# Reading a Nanobody Interface on a PsbP Domain Protein

The target is a PsbP C-terminal domain-containing protein from Hymenobacter, possibly just one domain of it. The site spans a set of strands and the neighboring helices and loops.

Target sequence: MRYLLRFLILLFLTLPAAAQKYNTALGTAPAGFRWQALPDIKAAMPLPEGWYYKADGQKGATTYFLTRDEIGESGEFQTGASLNVVRKVKAKTGRQAADYAELLMLRTGFGPGQQQLDKTSSVDGPFYKRAVRYREAPSEAEPRVVYQMALANAKTDTLYLLTFESPEKDWAEAWKLGEVMLRELVLDARL

Starting nanobody: EVQLVESGGGVVQPGGSLRLSCAASGFTLSLYIMAWYRQAAGIERELIASIIGGESIDYVDSVKGRFTISRDNSENTMYLQMNSLRAEDTGLYYCARWDLFRPGRKYWGQGTLVTVSS

Co-folded model of the target and the binder:
């Protein structure tokens, strides 16, 4: 009973969570967006009009960038989303996808100059889902807000690592777009 | 504190071999994607080889069959064995730890210079 009340209080402090979309036909893209295919993972994410897309898919991981600012060869950007997809996680790391995600997120938001702002975890269809939002304010750089989400599919041993980030001063406007991008992401749960 | 220190660079003739080392400290190398990049003069860094966790290895086509990435977990060290070197392999070689959530942010070593010339 007390844990149920605490859970409801935490839900009250966050936007209502949408279920992860998977294995479904695409409708009309949200207003101001177009569908961006992520072909190597049979997925799609809304891309805001005027934003840039880049895919980089060698090394046992498939990487995607959907960003407001143009992306150079190093993959650096100020505002936008990045997605890494790691398949065969146990073969690559010795740990199943959900366990590896827990390891990667163990210290998220607790490093030097960082402050965790909120976190969630859930089971959402075939996915174990974990997300953390944190502020990072290195001593000589502009503060940023970072939202990190791990989706682990235990049946396929596939791990989706999503990040949306921006300068803190831009976060309120950027997240209006980023929240739609992540919420409307359509995956293929058989992958 | 995360640190990556490359060594083993030098001057070698075409067809020769070199072995590069990347000593890692401040983290357990086997738990991350580790990679080798190279940078020729006037060109952006190019990913050439990566190793994920314990076993998974990828190469760019231009080095397949000539370069071998490996690691020694007991020494927390990654290696790049470079055979059949060509003039176009000349450049500054970096090891990197890939940030899986933020792939545009990497932890870099200082680099080690490889020169392939007759």
């Amino acid at each position: 009973m007390r844990y149920l009340l605490r859970f409801l209080i935490l839900l009250f402090l966050t936007l209502p969570a949408a279920a992860q979309k998977y294995n479904t036909a695409l409708g009309t893209a949200p207003a101001g967006f177009r569908w961006q295919a992520l072909p190597d993972i049979k997925a799609a994410m809304p891309l805001p009009e005027g934003w840039y897309y880049k895919a980089d898919g060698q090394k046992g991981a498939t990487t995607y960038f959907l960003t407001r600012d143009e992306i150079g060869e190093s993959g650096e950007f100020q505002t936008g989303a990045s997605l890494n997809v790691v398949r065969k996680v146990k073969a690559k790391t010795g740990r199943q996808a959900a366990d590896y995600a827990e390891l990667l997120m163990l210290r998220t938001g607790f490093g030097p100059g960082q402050q965790q702002l909120d976190k969630t975890s859930s089971v959402d269809g075939p996915f174990y889902k974990r997300a953390v939002r944190y502020r990072e304010a290195p001593s000589e750089a502009e503060p940023r807000v970072v939202y990190q989400m791990a989706l682990a599919n235990a049946k396929t041993d596939t791990l989706y690592l999503l990040t949306f980030e921006s300068p803190e001063k831009d976060w309120a406007e950027a997240w209006k777009l980023g929240e739609v991008m992540l919420r409307e992401l359509v995956l293929d749960a058989r992958l | 504190e995360v640190q990556l220190v490359e060594s083993g660079g030098g001057v070698v003739q075409p067809g020769g071999s070199l072995r590069l080392s990347c000593a890692a400290s401040g983290f357990t190398l086997s738990l991350y994607i580790m990679a080798w990049y190279r940078q020729a003069a006037g060109i952006e860094r190019e990913l050439i080889a990566s190793i994920i966790g314990g076993e998974s290895i990828d190469y760019v086509d231009s080095v397949k069959g000539r370069f071998t990435i490996s690691r020694d977990n007991s020494e927390n060290t990654m290696y790049l064995q470079m055979n059949s070197l060509r003039a176009e392999d000349t450049g500054l070689y970096y090891c990197a730890r890939w940030d899986l959530f933020r792939p545009g942010r990497k932890y870099w070593g200082q680099g080690t210079l490889v020169t392939v010339s007759s």

All structures and binding effects here are computed rather than measured, so they may be mistaken. Numbering runs sequentially along each chain, without an antibody scheme. Mutations are always in the binder, and their contact partners are in the target. Each variant is compared with the parent sequence, the best design so far.

## 1. Gly53Gln+Leu100Gln+Phe101Tyr

Problem: Gly53 makes a backbone hydrogen bond with target Lys92, Leu100 lies against Tyr100, Leu104 and Leu161, and Phe101 sits among Met105, Gln148, Ala150 and Leu161. What happens when all three become more polar?

Solution: The result is a predicted loss. The variant cannot be placed reliably, so contacts do not reveal which mutation is responsible.

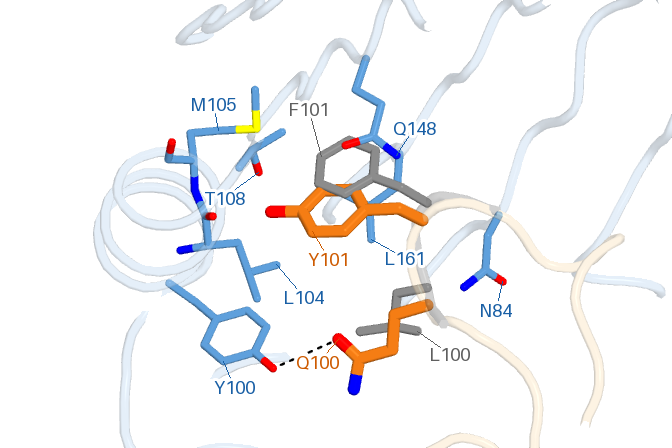
Leu100Gln and Phe101Tyr near target Tyr100, Met105 and Leu161, with old side chains gray, new ones orange and target residues blue. These views use one predicted model apiece and draw its polar contacts as dashes; the text goes by what most predictions agree on, which may be fewer bonds.

## 2. Leu100Gln

Problem: Besides its nonpolar contacts, Leu100 in CDR3 hydrogen-bonds through its backbone to target Asn84. What does glutamine do on its own?

Solution: It is predicted to strengthen binding and joins the parent sequence. Gln100 keeps the Asn84, Leu104 and Leu161 contacts and hydrogen-bonds to target Tyr100. That bond may help in a spot that accommodates either side chain.

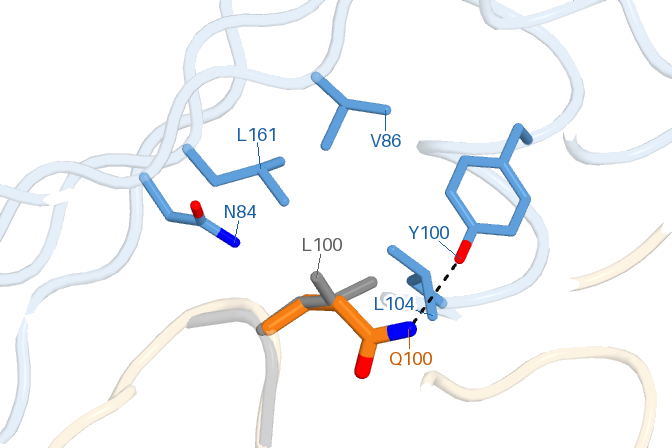
Leu100Gln beside target Asn84, Tyr100 and Leu104.

## 3. Tyr32Ala+Arg102Lys+Arg105Glu

Problem: Tyr32 rests on target Leu104. Arg102 forms salt bridges with Glu136 and Glu165, and Arg105 also pairs with Glu165. What follows from removing the ring and replacing both arginines?

Solution: A large predicted loss follows, with no dependable pose. Glutamate at 105 may repel the target's acidic patch, but its effect is not isolated.

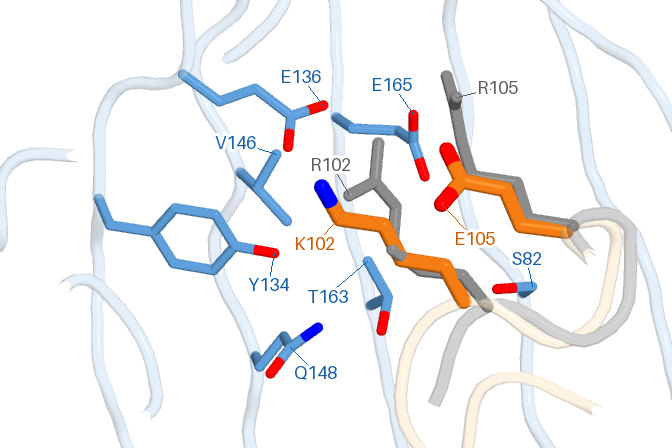
Arg102Lys and Arg105Glu laid onto the parent's pose, near target Glu136 and Glu165.

## 4. Ile52Tyr+Gly54Lys+Pro103Trp

Problem: Ile52 contacts target Lys92 and Thr93, Gly54 grazes Lys92, and Pro103 lies against Thr63, Phe65 and Ser82. How do larger residues fare?

Solution: They are computed to be strongly unfavorable, and the binding geometry is uncertain. Crowding by tryptophan or repulsion between lysines could contribute.

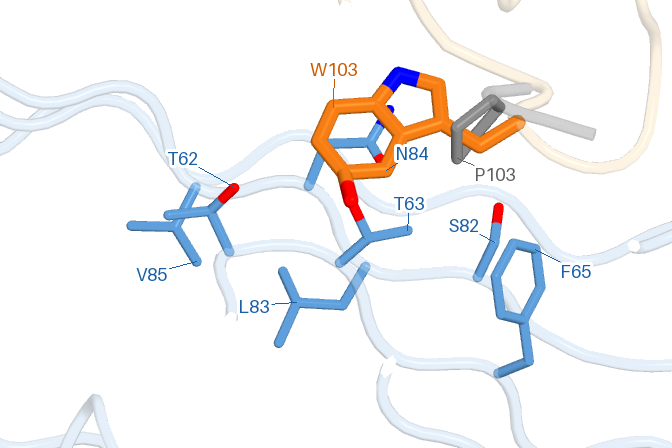
Pro103Trp beside target Thr63, Phe65 and Ser82.

## 5. Ile52Phe

Problem: Ile52 in CDR2 meets the target helix at Lys92 and Thr93. What does an aromatic ring do here?

Solution: This is a predicted gain, and it is carried forward. Phe52 keeps both partners and reaches target Val86 and Tyr100, although binder Ser56 stops packing against Lys92. The broader ring probably covers this surface more fully.

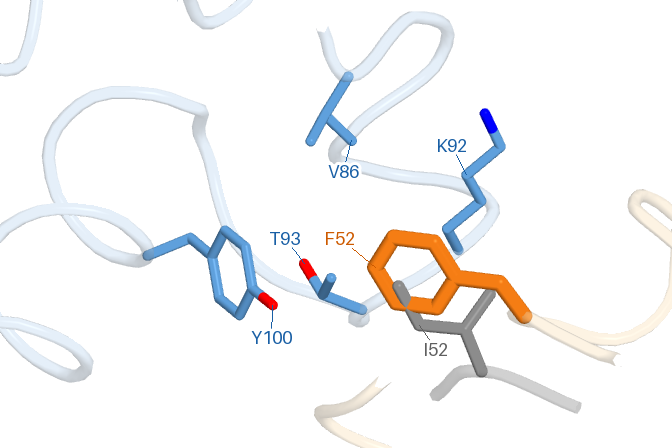
Ile52Phe among target Val86, Lys92, Thr93 and Tyr100.

## 6. Glu55Gln

Problem: Glu55 in CDR2 only brushes target Lys88. Does its charge matter?

Solution: Predicted binding is essentially unchanged, and the parent sequence stays. Gln55 just grazes target Ala91, suggesting a peripheral position.

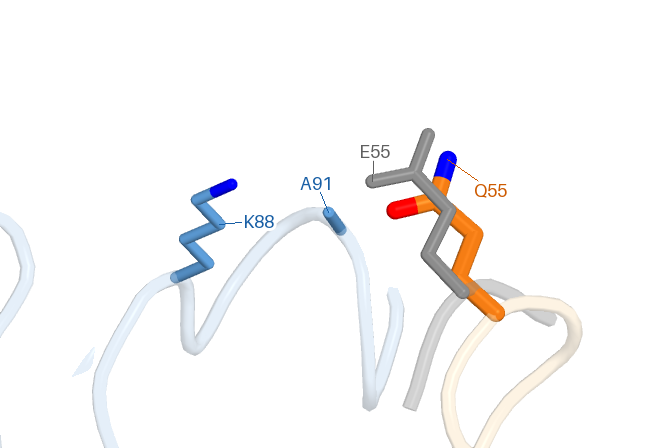
Glu55Gln near target Lys88 and Ala91.

## 7. Tyr32Phe+Ser56Thr+Trp98Phe

Problem: Tyr32 contacts target Leu104, Ser56 now hydrogen-bonds to Lys92, and Trp98 skims Asp56 and Thr63. What do these conservative mutations change?

Solution: The set is computed to be neutral and is not kept. Phe32 still meets Leu104, Thr56 leans against Lys92, and Phe98 has no lasting partner. The hydroxyl at 32 and the hydrogen bond from 56 appear dispensable.

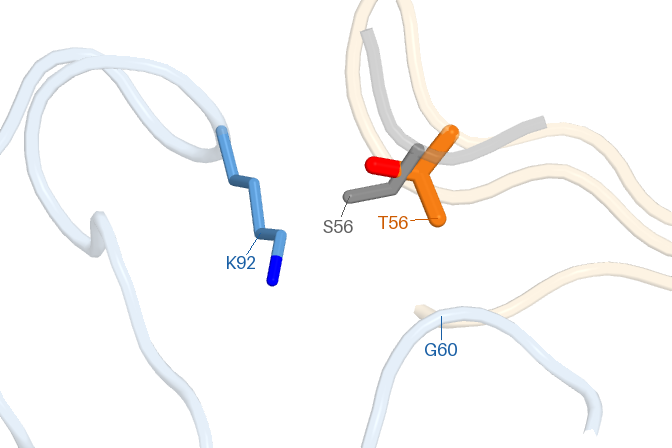
Ser56Thr near target Gly60 and Lys92.

## 8. Lys106Leu

Problem: Lys106 in CDR3 hydrogen-bonds to the backbone of target Ser74. What if it becomes nonpolar?

Solution: Leucine is predicted to weaken binding. It makes no steady contact, probably because its side chain cannot donate that bond. Elsewhere, binder Glu44 and Phe52 lose their packing with target Glu73 and Tyr100, respectively.

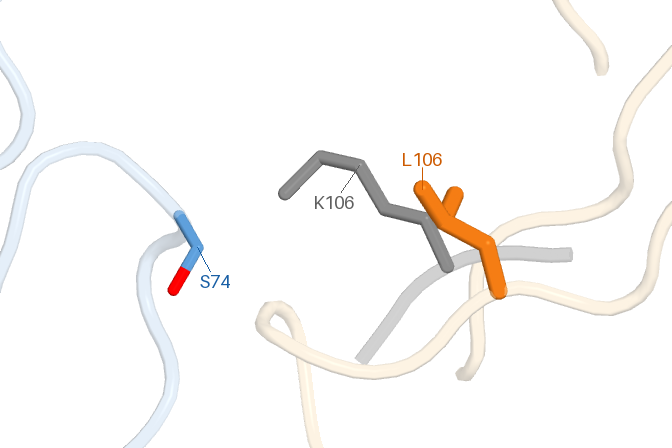
Lys106Leu beside target Ser74.

## 9. Thr28Ser+Trp98Phe+Gln100Leu

Problem: Thr28 has no steady partner, Trp98 skims target Asp56 and Thr63, and Gln100 hydrogen-bonds to target Tyr100. What happens when leucine returns in this company?

Solution: The prediction hardly moves, so the parent sequence stands. Leu100 trades the hydrogen bond for packing against the tyrosine, while Ser28 and Phe98 make no lasting contacts. Glutamine's earlier advantage may depend on context.

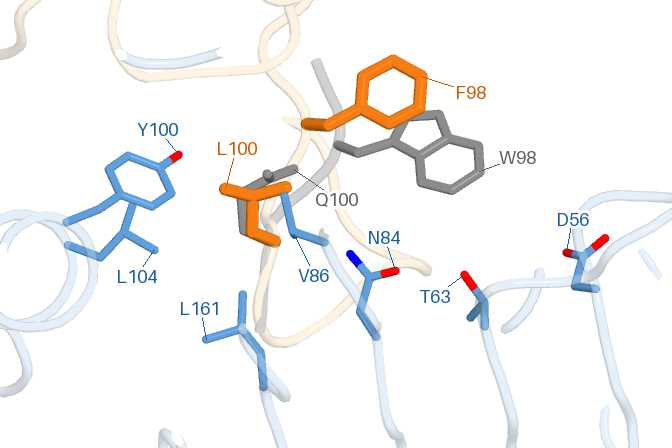
Gln100Leu and Trp98Phe with target Asp56, Thr63, Tyr100 and Leu104.

## 10. Phe101Tyr

Problem: Phe101 occupies a target pocket lined by Met105, Gln148, Met149, Ala150 and Leu161, with backbone hydrogen bonds to Ser82 and Thr163. What does an added hydroxyl do?

Solution: It makes little predicted difference and is not adopted. Tyr101 keeps both bonds and most of the packing, exchanging Met149 for Leu104. The pocket seems to accept either ring.

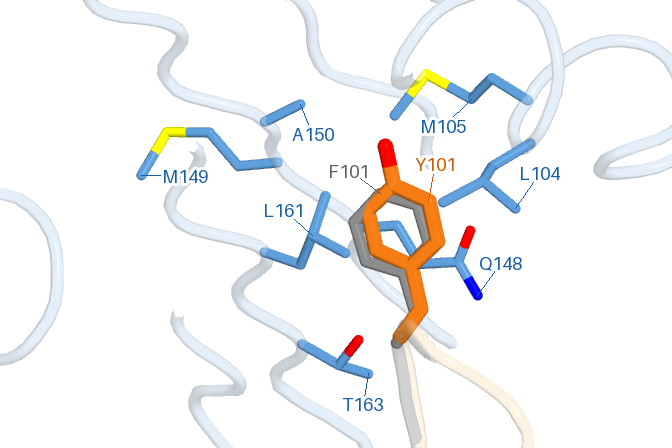
Phe101Tyr among target Leu104, Met105, Gln148 and Leu161.

## 11. Phe52Asp+Gln100Leu+Lys106Ile

Problem: Phe52 covers target Val86, Lys92, Thr93 and Tyr100, while Gln100 and Lys106 hydrogen-bond to target Tyr100 and Ser74. What comes of switching the polarity of each?

Solution: Binding is predicted to weaken greatly. Asp52 loses the ring's contacts, Leu100 lacks the bond to the tyrosine, and Ile106 only brushes Ser74. Since leucine at 100 is tolerated in variant 9, the other two are likelier causes.

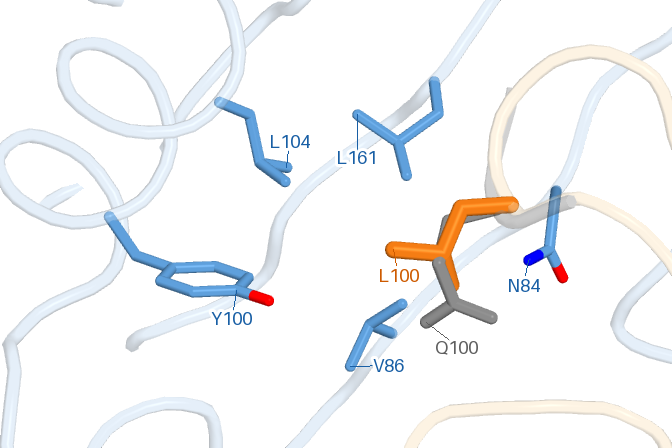
Gln100Leu near target Asn84, Tyr100 and Leu104.

## 12. Pro103Gly

Problem: Pro103 sits against target Thr63, Phe65 and Ser82. How does CDR3 respond to a flexible glycine?

Solution: Computed binding stays about level, and proline is retained. Gly103 makes a backbone hydrogen bond to Ser82, and binder Phe101 gains one to target Asn84. These may offset the lost packing.

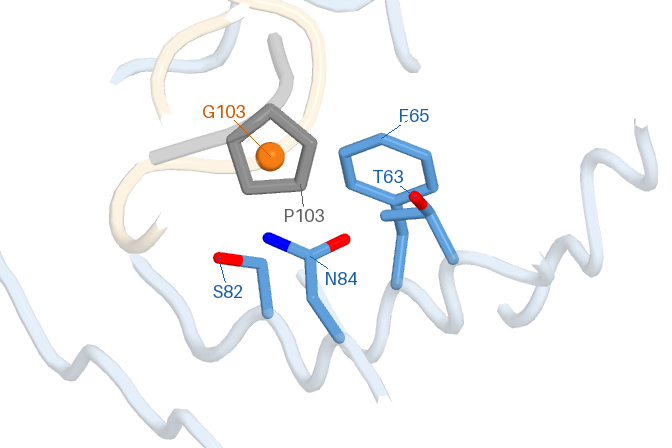
Pro103Gly beside target Thr63, Phe65, Ser82 and Asn84.

## 13. Arg102Gln

Problem: Arg102 bridges target Glu136 and Glu165, hydrogen-bonds to Tyr134 and touches Val146 and Thr163, but lies near the positive Arg144. How does a neutral side chain compare?

Solution: It is computed to be unfavorable. Gln102 keeps only the Thr163 contact and a hydrogen bond to Glu165. Arginine's reach and salt bridges apparently outweigh the nearby like charge.

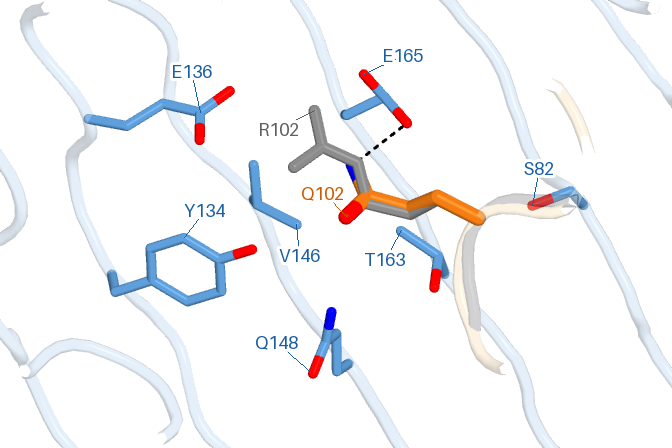
Arg102Gln among target Tyr134, Glu136, Thr163 and Glu165.

## 14. Ile33Glu+Arg102Glu+Gly104Tyr

Problem: Ile33 grazes target Asn84, Arg102 pairs with the acidic patch, and Gly104 skims Phe65 and the Ser74 loop. What do two acids and a ring bring?

Solution: They bring a large predicted loss. Tyr104 contacts target Phe65, Gly75 and Phe77 and hydrogen-bonds to Glu165, but binder Pro103 loses Phe65 and Ser82. Glu33 has no steady partner. Glu102 faces target Glu165, and replacing attraction with repulsion plausibly hurts most.

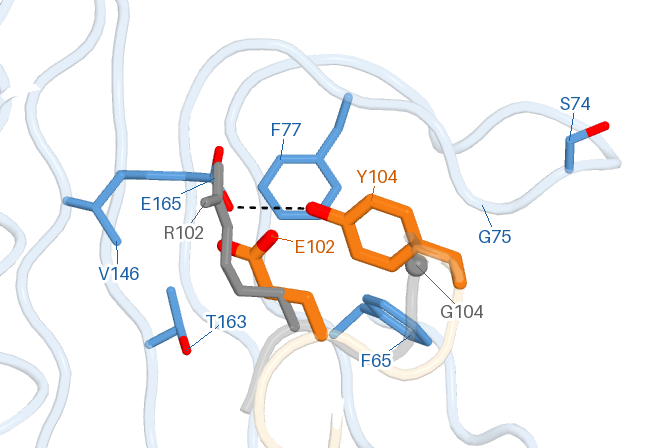
Arg102Glu and Gly104Tyr near target Phe65, Phe77 and Glu165.

## 15. Phe101Val

Problem: Phe101 reaches target Met105, Met149 and Ala150 within its pocket. How does a smaller hydrophobic residue perform?

Solution: Valine is predicted to weaken binding. It touches Leu104, Gln148 and Leu161 but loses those three partners and the backbone bond to Ser82. It is probably too short to fill the pocket.

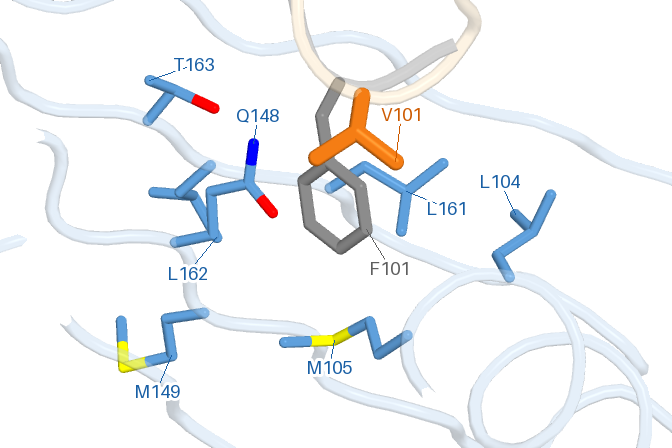
Phe101Val among target Leu104, Met105, Gln148 and Leu161.

## 16. Gln100Leu+Phe101Tyr+Gly104Ser

Problem: Gln100 hydrogen-bonds to target Tyr100, Phe101 fills the Met105 pocket, and Gly104 skims the Ser74 loop. What is the combined effect of changing them?

Solution: No clear change is predicted, and the parent sequence remains. Leu100 rests against target Tyr100, Tyr101 stays in the pocket, and Ser104 meets Gly75 and Phe77. The loop's main anchors seem preserved.

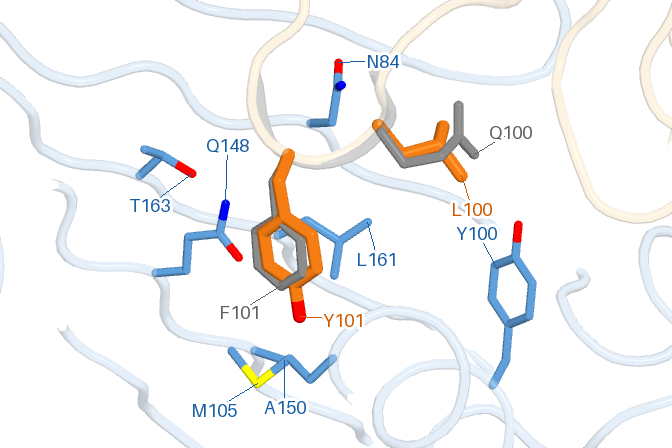
Gln100Leu and Phe101Tyr with target Asn84, Tyr100, Met105 and Thr163.

## 17. Leu29Val+Ile33Glu+Gly54Ala

Problem: Leu29 in CDR1 and Gly54 in CDR2 have no steady partners in the parent sequence, and Ile33 only grazes target Asn84. What happens when all three change?

Solution: The combination is computed to be favorable and becomes the parent sequence. None of the new residues holds a steady contact, and binder Phe52 loses target Tyr100. The contacts do not explain the result, and no single mutation can be credited.

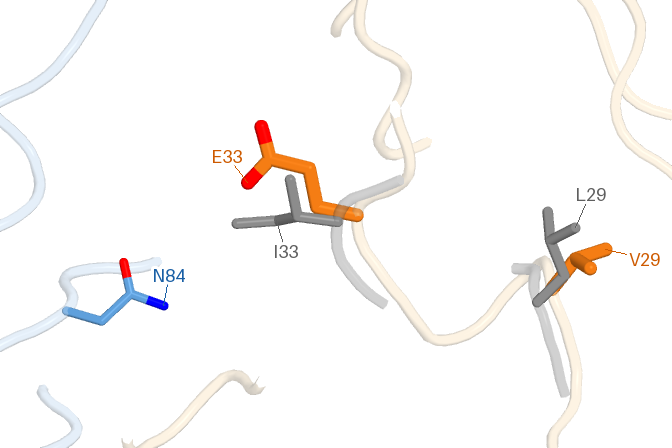
Leu29Val and Ile33Glu with target Asn84.

## 18. Phe52Val

Problem: Phe52 now lies against target Val86, Lys92 and Thr93. What does a compact, branched side chain do there?

Solution: It gives a predicted loss, so phenylalanine stays. Val52 scarcely reaches Lys92, suggesting that this position needs size as well as hydrophobicity.

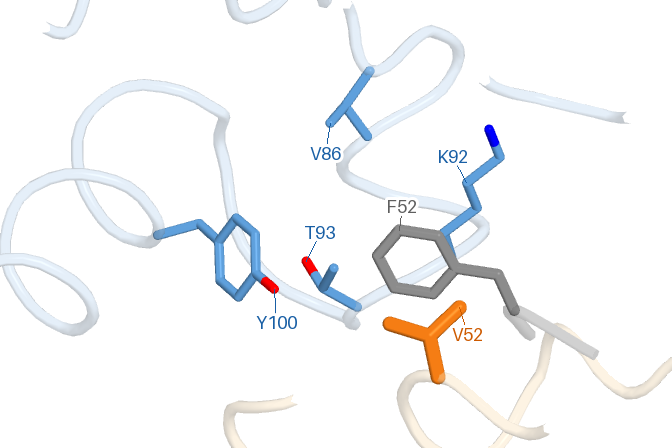
Phe52Val near target Val86, Lys92 and Thr93.

## What the target wants

The best design is variant 17, which carries Leu29Val+Ile33Glu+Ile52Phe+Gly54Ala+Leu100Gln. It shows a large predicted gain over the start, with a confidently modelled interface.

Final sequence: EVQLVESGGGVVQPGGSLRLSCAASGFTVSLYEMAWYRQAAGIERELIASIFGAESIDYVDSVKGRFTISRDNSENTMYLQMNSLRAEDTGLYYCARWDQFRPGRKYWGQGTLVTVSS

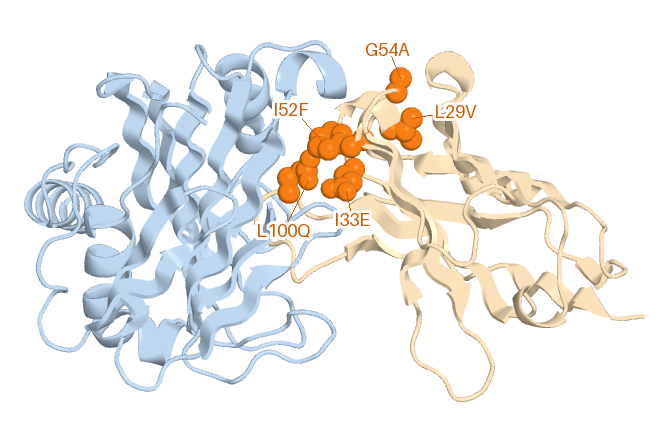
The final complex, with the target pale blue, the binder pale orange and side chains that differ from the start as orange spheres.

The predictions favor an interface carried by CDR3. Binder position 101 suits an aromatic ring, phenylalanine or tyrosine, in the pocket around target Met105 and Leu161. Arg102 pairs with target Glu136 and Glu165, as does Arg105, which is never mutated alone. Glutamine is preferred at binder position 100, though leucine does about as well in some combinations. Position 103 accepts proline or glycine. Lysine is favored over leucine at 106, even though its bond to target Ser74 is not among the final contacts.

Outside CDR3, the predictions favor phenylalanine at 52 against target Val86, Lys92 and Thr93, while binder Leu31 and Tyr32 rest on the helix bearing target Leu103 and Leu104. Binder Val29, Glu33 and Ala54 are supported only as a group. The predictions argue against shrinking the rings at 52 and 101, removing the positive charge at 102, or facing the target's acidic patch with more acid.